Interviewer: A phenylalanine on a helix of our target, bacterial phosphopantetheine adenylyltransferase, offers its ring to an 81-residue minibinder.

The target sequence is: MNHKIVIYPGTFDPMHMGHIDIIERASRIFDEVIIAIAVNIDKNPLFTVEERMDLAIGATSHLKNIKALSTDGLIADFAKTHKACGLIRGLRHVSDFEFEFQMATMNNHLNPDVSTLLMVTSDKYVHINSSMVKNVSKLNGDIAKYVPANVLSALKSKFN

The starting binder is: MFFIDFEDEELDFIEIKYEKNYEGPDGEIASGILFILHLKNGKELRFFFPLNEETFEMSEEGKRDFREFLRKVSRAIERNQ

Folding the sequences together gives this model.
Amino acid sequence: MNHKIVIYPGTFDPMHMGHIDIIERASRIFDEVIIAIAVNIDKNPLFTVEERMDLAIGATSHLKNIKALSTDGLIADFAKTHKACGLIRGLRHVSDFEFEFQMATMNNHLNPDVSTLLMVTSDKYVHINSSMVKNVSKLNGDIAKYVPANVLSALKSKFN
Amino acid sequence: MFFIDFEDEELDFIEIKYEKNYEGPDGEIASGILFILHLKNGKELRFFFPLNEETFEMSEEGKRDFREFLRKVSRAIERNQ
């Protein structure tokens, strides 16, 4: 039986349409996608882990094979625990390829049953990152087309 | 020397995995990194780069081959954009 479980790790503070694009593509390719939300992120997250999990679940409610879970340890161990066959990484620029190769080598050494899956970011979303989303929202800019509706609402609540 | 033929199909995603006992076409067994280029039509293109088991480094010849591979993959991605 080839039940393919993949993990999409990240901070997701917050999730944006670049993330959704990758999740939707992975959802069509694999049997299950686990969004793995990092507990230990930079020193000033806008959203708590619980908020980021709720936003991820709401933003992917149109998909039937998505889970959102938090993790505070090595992603290789998390992947082993959940019997994942792959770790998804978004690739925005070809110049990041060498870094992703080095990371994949280390992760596969720790867990040889787990591949790294590089998904090239759509041109439509290559310019979106969570920092840009937060900065534009803080200045009351229109970000509706860059984030899911639930994330838009949450950002408005944080900055009012 | 790396020949990459996408046959006018777009790259879907790149799979990277470490293989401890990869068997080459000549029957040689080596450890290293396997790249699998997944095309949107389901075709797979496979490229293997041996690594030293103690240092996890490529040989100098391997590094040259890997740089050429990166260049060709980069050009293919850029053409599809």
């Amino acid at each position: 039986m080839n039940h393919k479980i993949v993990i999409y790790p990240g901070t997701f503070d917050p999730m944006h349409m670049g993330h959704i694009d990758i999740i939707e593509r992975a959802s069509r390719i694999f049997d299950e996608v686990i969004i793995a939300i990092a507990v230990n992120i930079d020193k000033n997250p806008l959203f708590t882990v619980e908020e980021r999990m709720d936003l991820a679940i709401g933003a992917t409610s149109h998909l039937k094979n998505i889970k959102a879970l938090s993790t505070d340890g090595l992603i290789a161990d998390f992947a082993k625990t959940h019997k994942a066959c792959g770790l998804i990484r978004g690739l925005r620029h070809v110049s990041d390829f060498e870094f992703e190769f080095q990371m994949a080598t280390m992760n596969n050494h720790l867990n040889p049953d787990v591949s790294t899956l590089l998904m090239v970011t759509s041109d439509k979303y290559v310019h979106i990152n969570s920092s840009m989303v937060k900065n534009v929202s803080k200045l009351n800019g229109d970000i509706a087309k860059y984030v899911p509706a639930n994330v838009l609402s949450a950002l408005k609540s944080k900055f009012n | 020397m790396f020949f990459i033929d996408f046959e006018d199909e777009e790259l879907d995603f790149i799979e990277i995995k470490y293989e401890k006992n990869y068997e080459g076409p000549d029957g040689e067994i080596a450890s290293g990194i396997l790249f699998i280029l997944h095309l949107k039509n389901g075709k797979e293109l496979r490229f293997f780069f041996p690594l030293n088991e103690e240092t996890f480094e490529m040989s100098e010849e391997g590094k040259r081959d890997f740089r050429e591979f990166l260049r060709k993959v980069s050009r293919a991605i850029e053409r599809n954009q």

How do they meet?

Designer: That ring is the target's F101, with F97 nearby. The binder covers them while its first strand pairs with the target strand carrying T116 and L118. All structures and outcomes here are computed, not measured. Each variant changes the template, meaning the best binder so far.

Interviewer: What happens with I to L at position 16 and F to Y at position 66?

Designer: The pair comes out ahead in the prediction and becomes the template. In the first strand, L16 keeps target A104 and L118 but loses a hydrogen bond to N108. In the helix, Y66 only grazes F101, where phenylalanine rested against it. Binder L51 now reaches that ring, while F35 withdraws. Neither change can be credited alone.

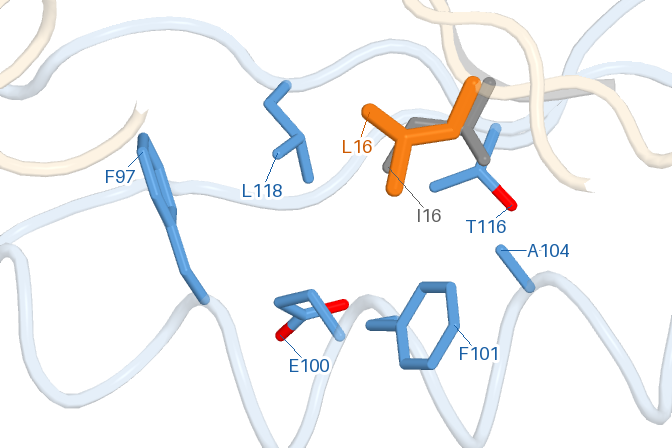
I to L at position 16 near target F101, A104 and L118, with the old side chain gray, the new orange and target residues blue. Throughout, dashed lines are the polar contacts of just the one model drawn; only those that persist from model to model count as bonds in the text.

Interviewer: And I to M at position 14 with K to P at position 17?

Designer: That falls far behind in the prediction. I14 touched target F97 and bonded to L118's backbone, and K17 touched S115, but now no reliable arrangement emerges. Proline lacks a backbone NH and may disrupt the strand, though methionine could contribute.

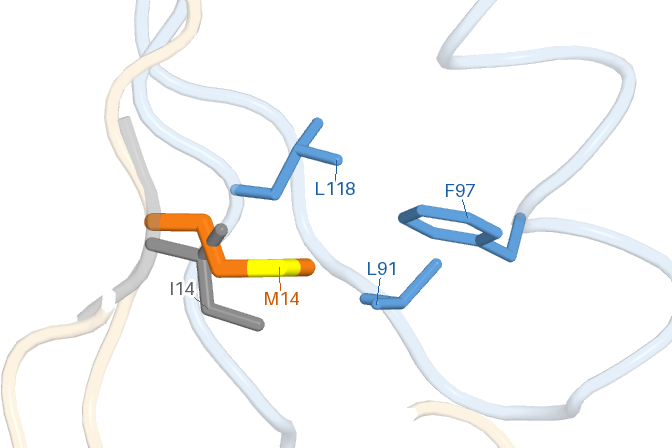
I to M at position 14, with target L91, F97 and L118.

Interviewer: What about F to L at position 13 and L to I at position 51?

Designer: The variant is inferior by the score. L13 keeps phenylalanine's greasy neighbors, target I29, F30, L117 and M119, but may fill the space less well. In a loop, I51 loses leucine's contact with F101. Either could matter.

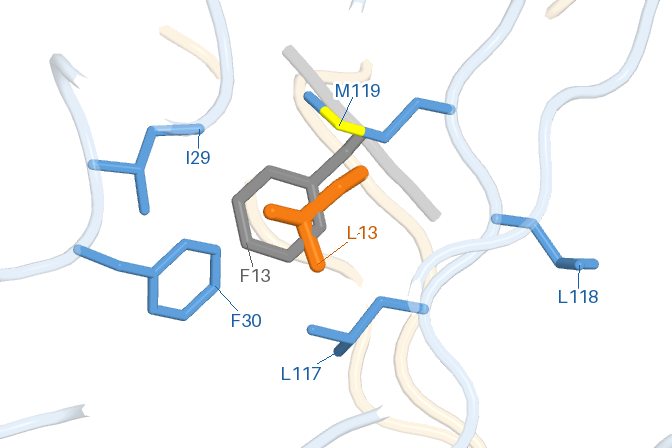
F to L at position 13, with target I29, F30, L117 and M119.

Interviewer: Suppose we make F to V at position 35.

Designer: It is predicted to boost binding greatly, and becomes the template. On the fourth strand, F35 had no stable target contact, whereas V35 meets both F97 and F101. Binder L16 also gains F97 and E100. The smaller side chain probably leaves room for the target's rings to settle in.

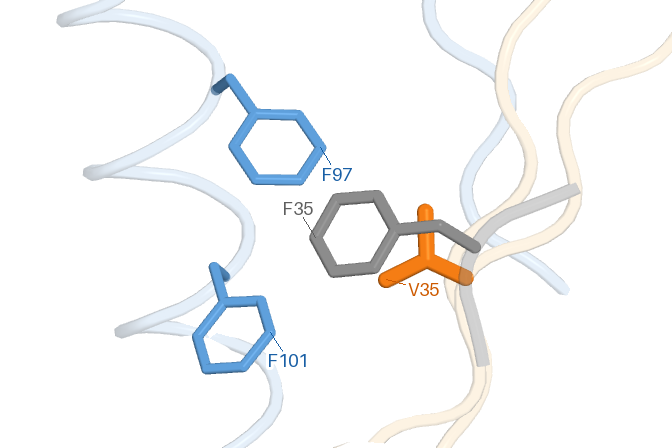
F to V at position 35, with target F97 and F101.

Interviewer: How does I to M at position 14 fare with F to R at position 49?

Designer: Together they are predicted to destabilize the complex severely. M14 keeps the backbone bond to L118 and adds packing against it and F97. R49, on the fifth strand, still touches F101. A charge in such greasy surroundings may be costly, but methionine appears in both steep declines and cannot be cleared.

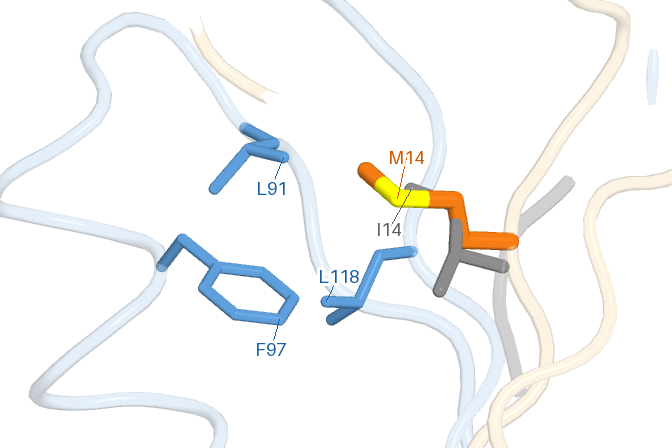
I to M at position 14, beside target L91, F97 and L118.

Interviewer: What does L to K at position 70 do?

Designer: The prediction is about level, so the template stays. This helix residue keeps target V94 and E98, loses F97 and forms a salt bridge with E98. The charge pairing may offset the lost nonpolar contact.

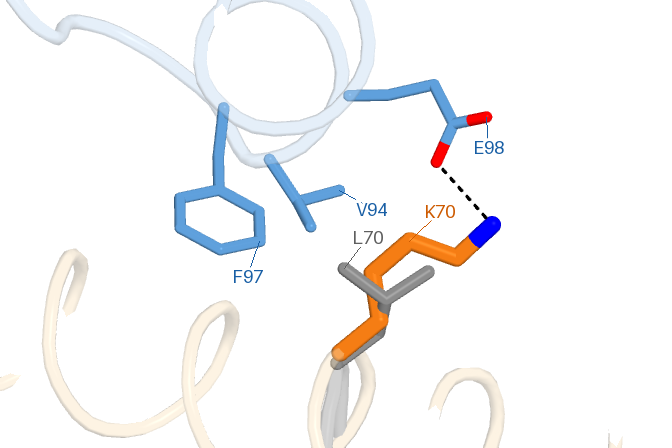
L to K at position 70, with target V94, F97 and E98.

Interviewer: Take F to L at position 13 with E to H at position 15.

Designer: By the score, that is far inferior. L13 retains only M119, losing I29, F30 and L117. H15 preserves glutamate's hydrogen bond to S115 and its contact with L117. This suggests the lost ring matters, though the changes are not separated.

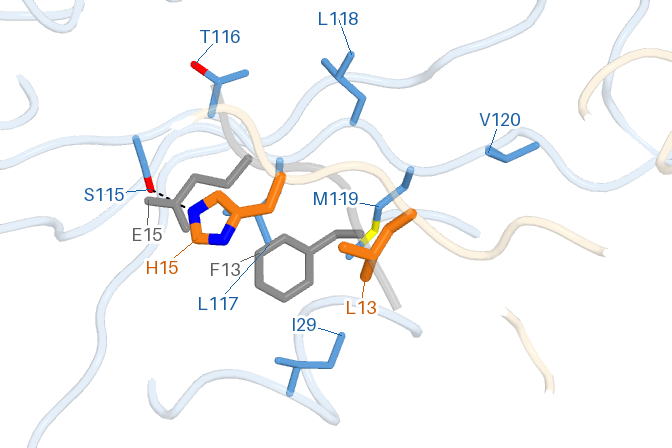
F to L at position 13 and E to H at position 15, with target I29, S115, L117 and M119.

Interviewer: And S to A at position 74?

Designer: Predicted binding is essentially unchanged, and we keep serine. Both small residues sit on the helix against target V94, so the hydroxyl seems dispensable.

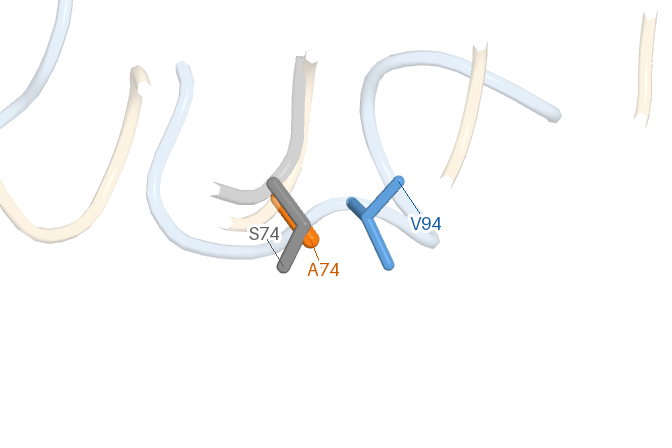
S to A at position 74, with target V94.

Interviewer: What comes of E to K at position 15 and I to Q at position 33?

Designer: They are predicted to diminish binding. K15 still touches S115 but loses that hydrogen bond and the L117 contact. On the fourth strand, Q33 keeps F101 and trades A104 for a hydrogen bond to T105. Binder F13 also slips off I29 and F30. The new bond apparently cannot repay these losses.

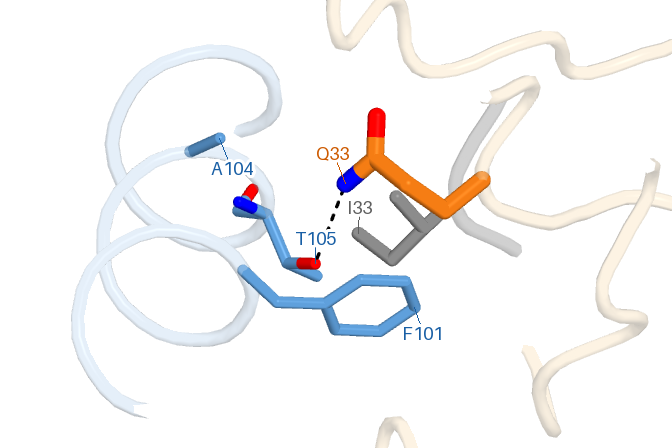
I to Q at position 33, with target F101, A104 and T105.

Interviewer: Consider L to Y at position 51 with I to V at position 77.

Designer: This variant comes out far behind in the prediction. Y51 keeps target T105 and adds a hydrogen bond to its backbone. On the helix, the shorter V77 keeps L91 but loses H93 and V94. Lost reach may hurt, as may tyrosine's bulk.

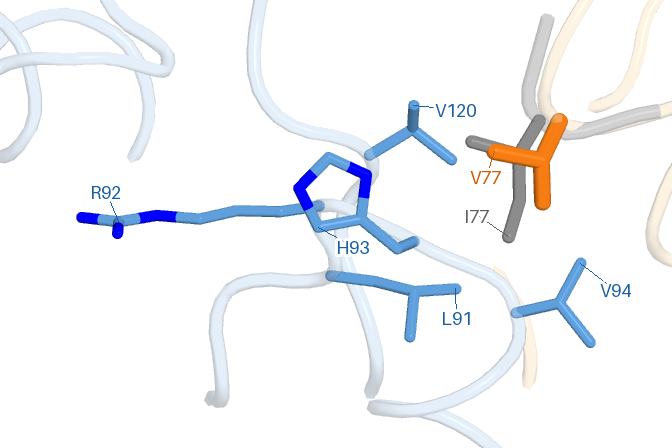
I to V at position 77, with target L91, H93 and V94.

Interviewer: What about D to G at position 12?

Designer: It makes little difference by the score and is not kept. Aspartate, in the first strand, leaned on target I29, while glycine merely brushes M119. That side chain seems to contribute little.

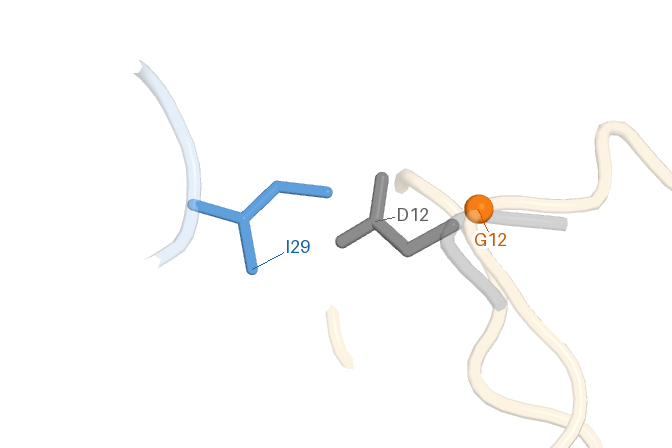
D to G at position 12, with target I29.

Interviewer: And D to Q at position 12 with V to L at position 73?

Designer: These are predicted to stabilize the complex, and both enter the template. Q12 still touches I29, and L73 in the helix still touches F97, so the contacts do not explain the gain. A neutral residue may suit I29, or the larger leucine may fit F97 more closely.

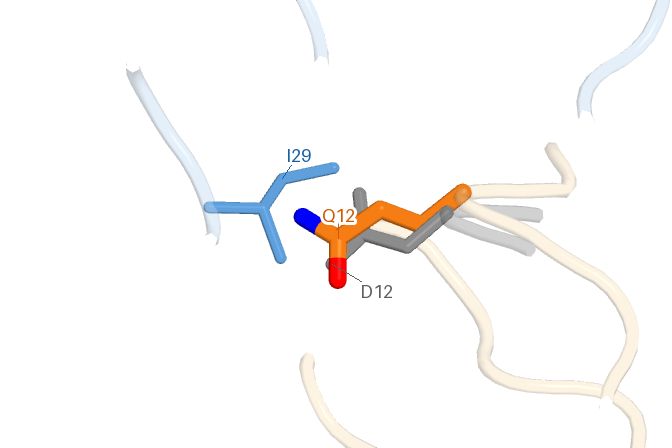
D to Q at position 12, with target I29.

Interviewer: How about R to A at position 79?

Designer: The prediction hardly moves, so arginine stays. Neither residue makes lasting target contact from this helix position.

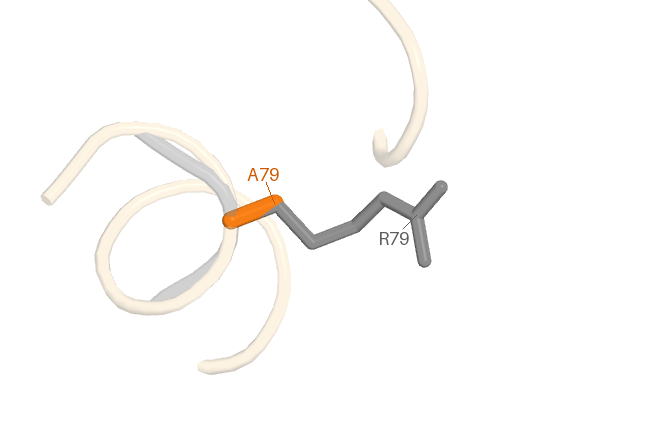
R to A at position 79, with no target residue close enough to draw.

Interviewer: What follows from I to M at position 33 with L to K at position 70?

Designer: It roughly ties with the template by the score and is set aside. M33 keeps F101 and A104 and adds T105, while K70 again exchanges F97 for the E98 salt bridge. Binder L51 shifts from T105 to F101, and V35 loses F101. Contacts seem redistributed without net benefit.

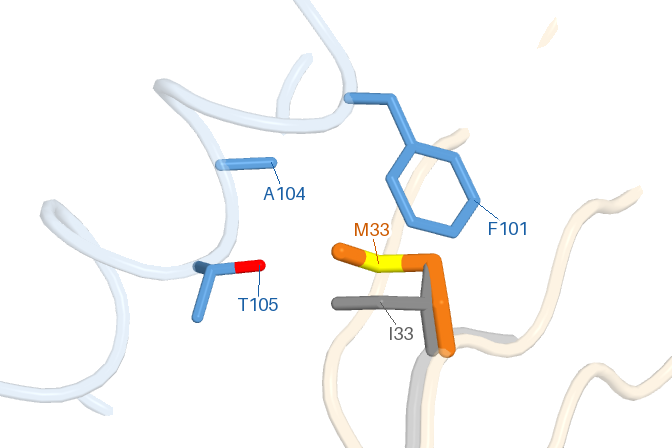
I to M at position 33, with target F101, A104 and T105.

Interviewer: And I to M at position 33 with S to A at position 74?

Designer: Predicted binding holds steady, and neither is kept. Methionine again extends to T105, and alanine touches V94 as serine did. An extra contact need not bring an advantage.

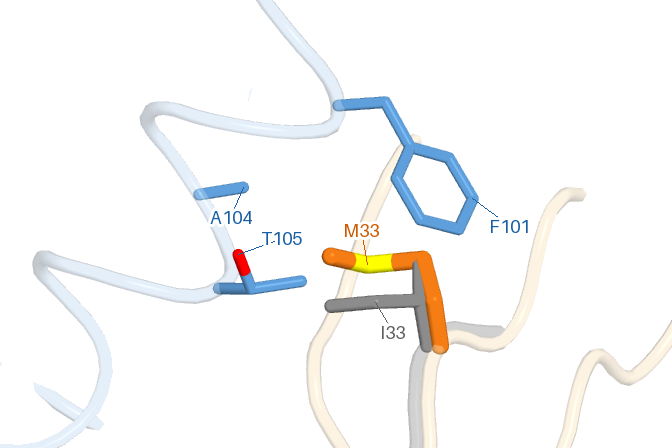
I to M at position 33, beside target F101, A104 and T105.

Interviewer: What about F to M at position 56 with L to K at position 70?

Designer: The complex is predicted to be about as stable, so the template stands. In its loop, M56 touches T105 as phenylalanine did, suggesting a ring is optional there. K70 makes the same trade of F97 for a salt bridge.

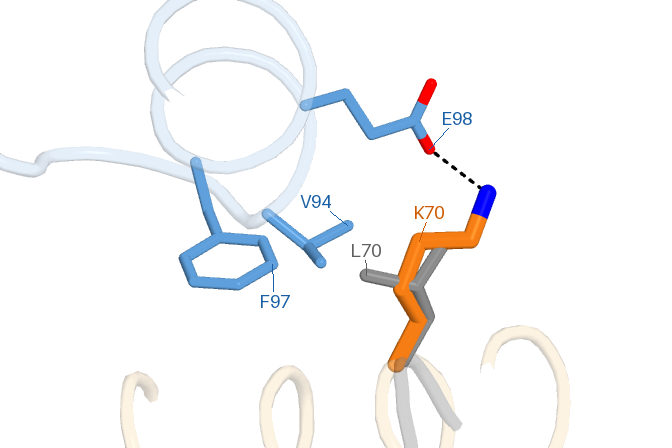
L to K at position 70, beside target V94, F97 and E98.

Interviewer: And I to M at position 33 with N to D at position 52?

Designer: That is neither ahead nor behind in the prediction, and is not adopted. M33 adds T105 once more, and loop position 52 has no persistent target contact with either side chain.

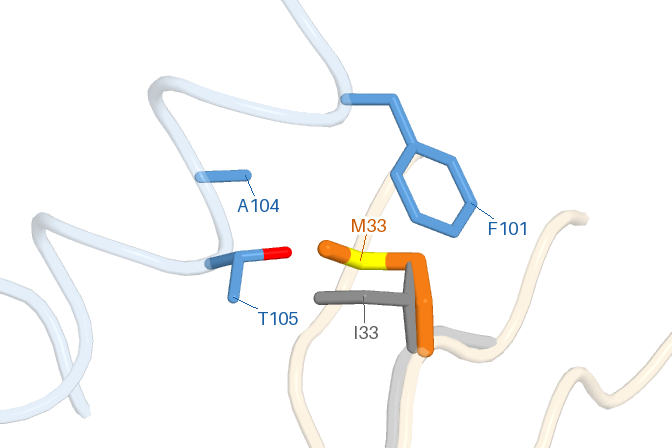
I to M at position 33, near target F101, A104 and T105.

Interviewer: Which design is best overall?

Designer: The template carrying Q12, L16, V35, Y66 and L73. It is far superior to the start by the score, with a confidently modeled interface.

Its sequence is: MFFIDFEDEELQFIELKYEKNYEGPDGEIASGILVILHLKNGKELRFFFPLNEETFEMSEEGKRDYREFLRKLSRAIERNQ

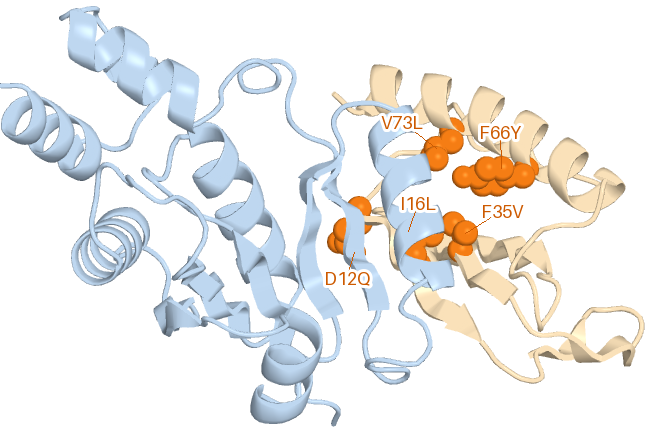
The whole final complex, with the target pale blue, the binder pale orange and side chains that differ from the start as orange spheres.

Interviewer: So what does this target want from a binder?

Designer: The predictions favor a paired strand beside a nonpolar cradle for target F97 and F101. Binder positions 14 and 16 make backbone bonds to target L118 and T116, F13 covers I29, F30 and L117, and E15 hydrogen-bonds to S115. The cradle includes binder L16, I33, F49, Y66 and L73, with the clearest preference at position 35: valine over phenylalanine. Farther along, I77 reaches target L91 and V94.

There is latitude for methionine at binder positions 33 and 56, lysine at 70 facing target E98, and alanine at 74 or 79. Though the evidence comes from paired changes, the predictions argue against proline or methionine in the pairing strand, shrinking positions 13 or 77, replacing E15 or L51, and putting glutamine at 33 or arginine at 49 against the target's F101.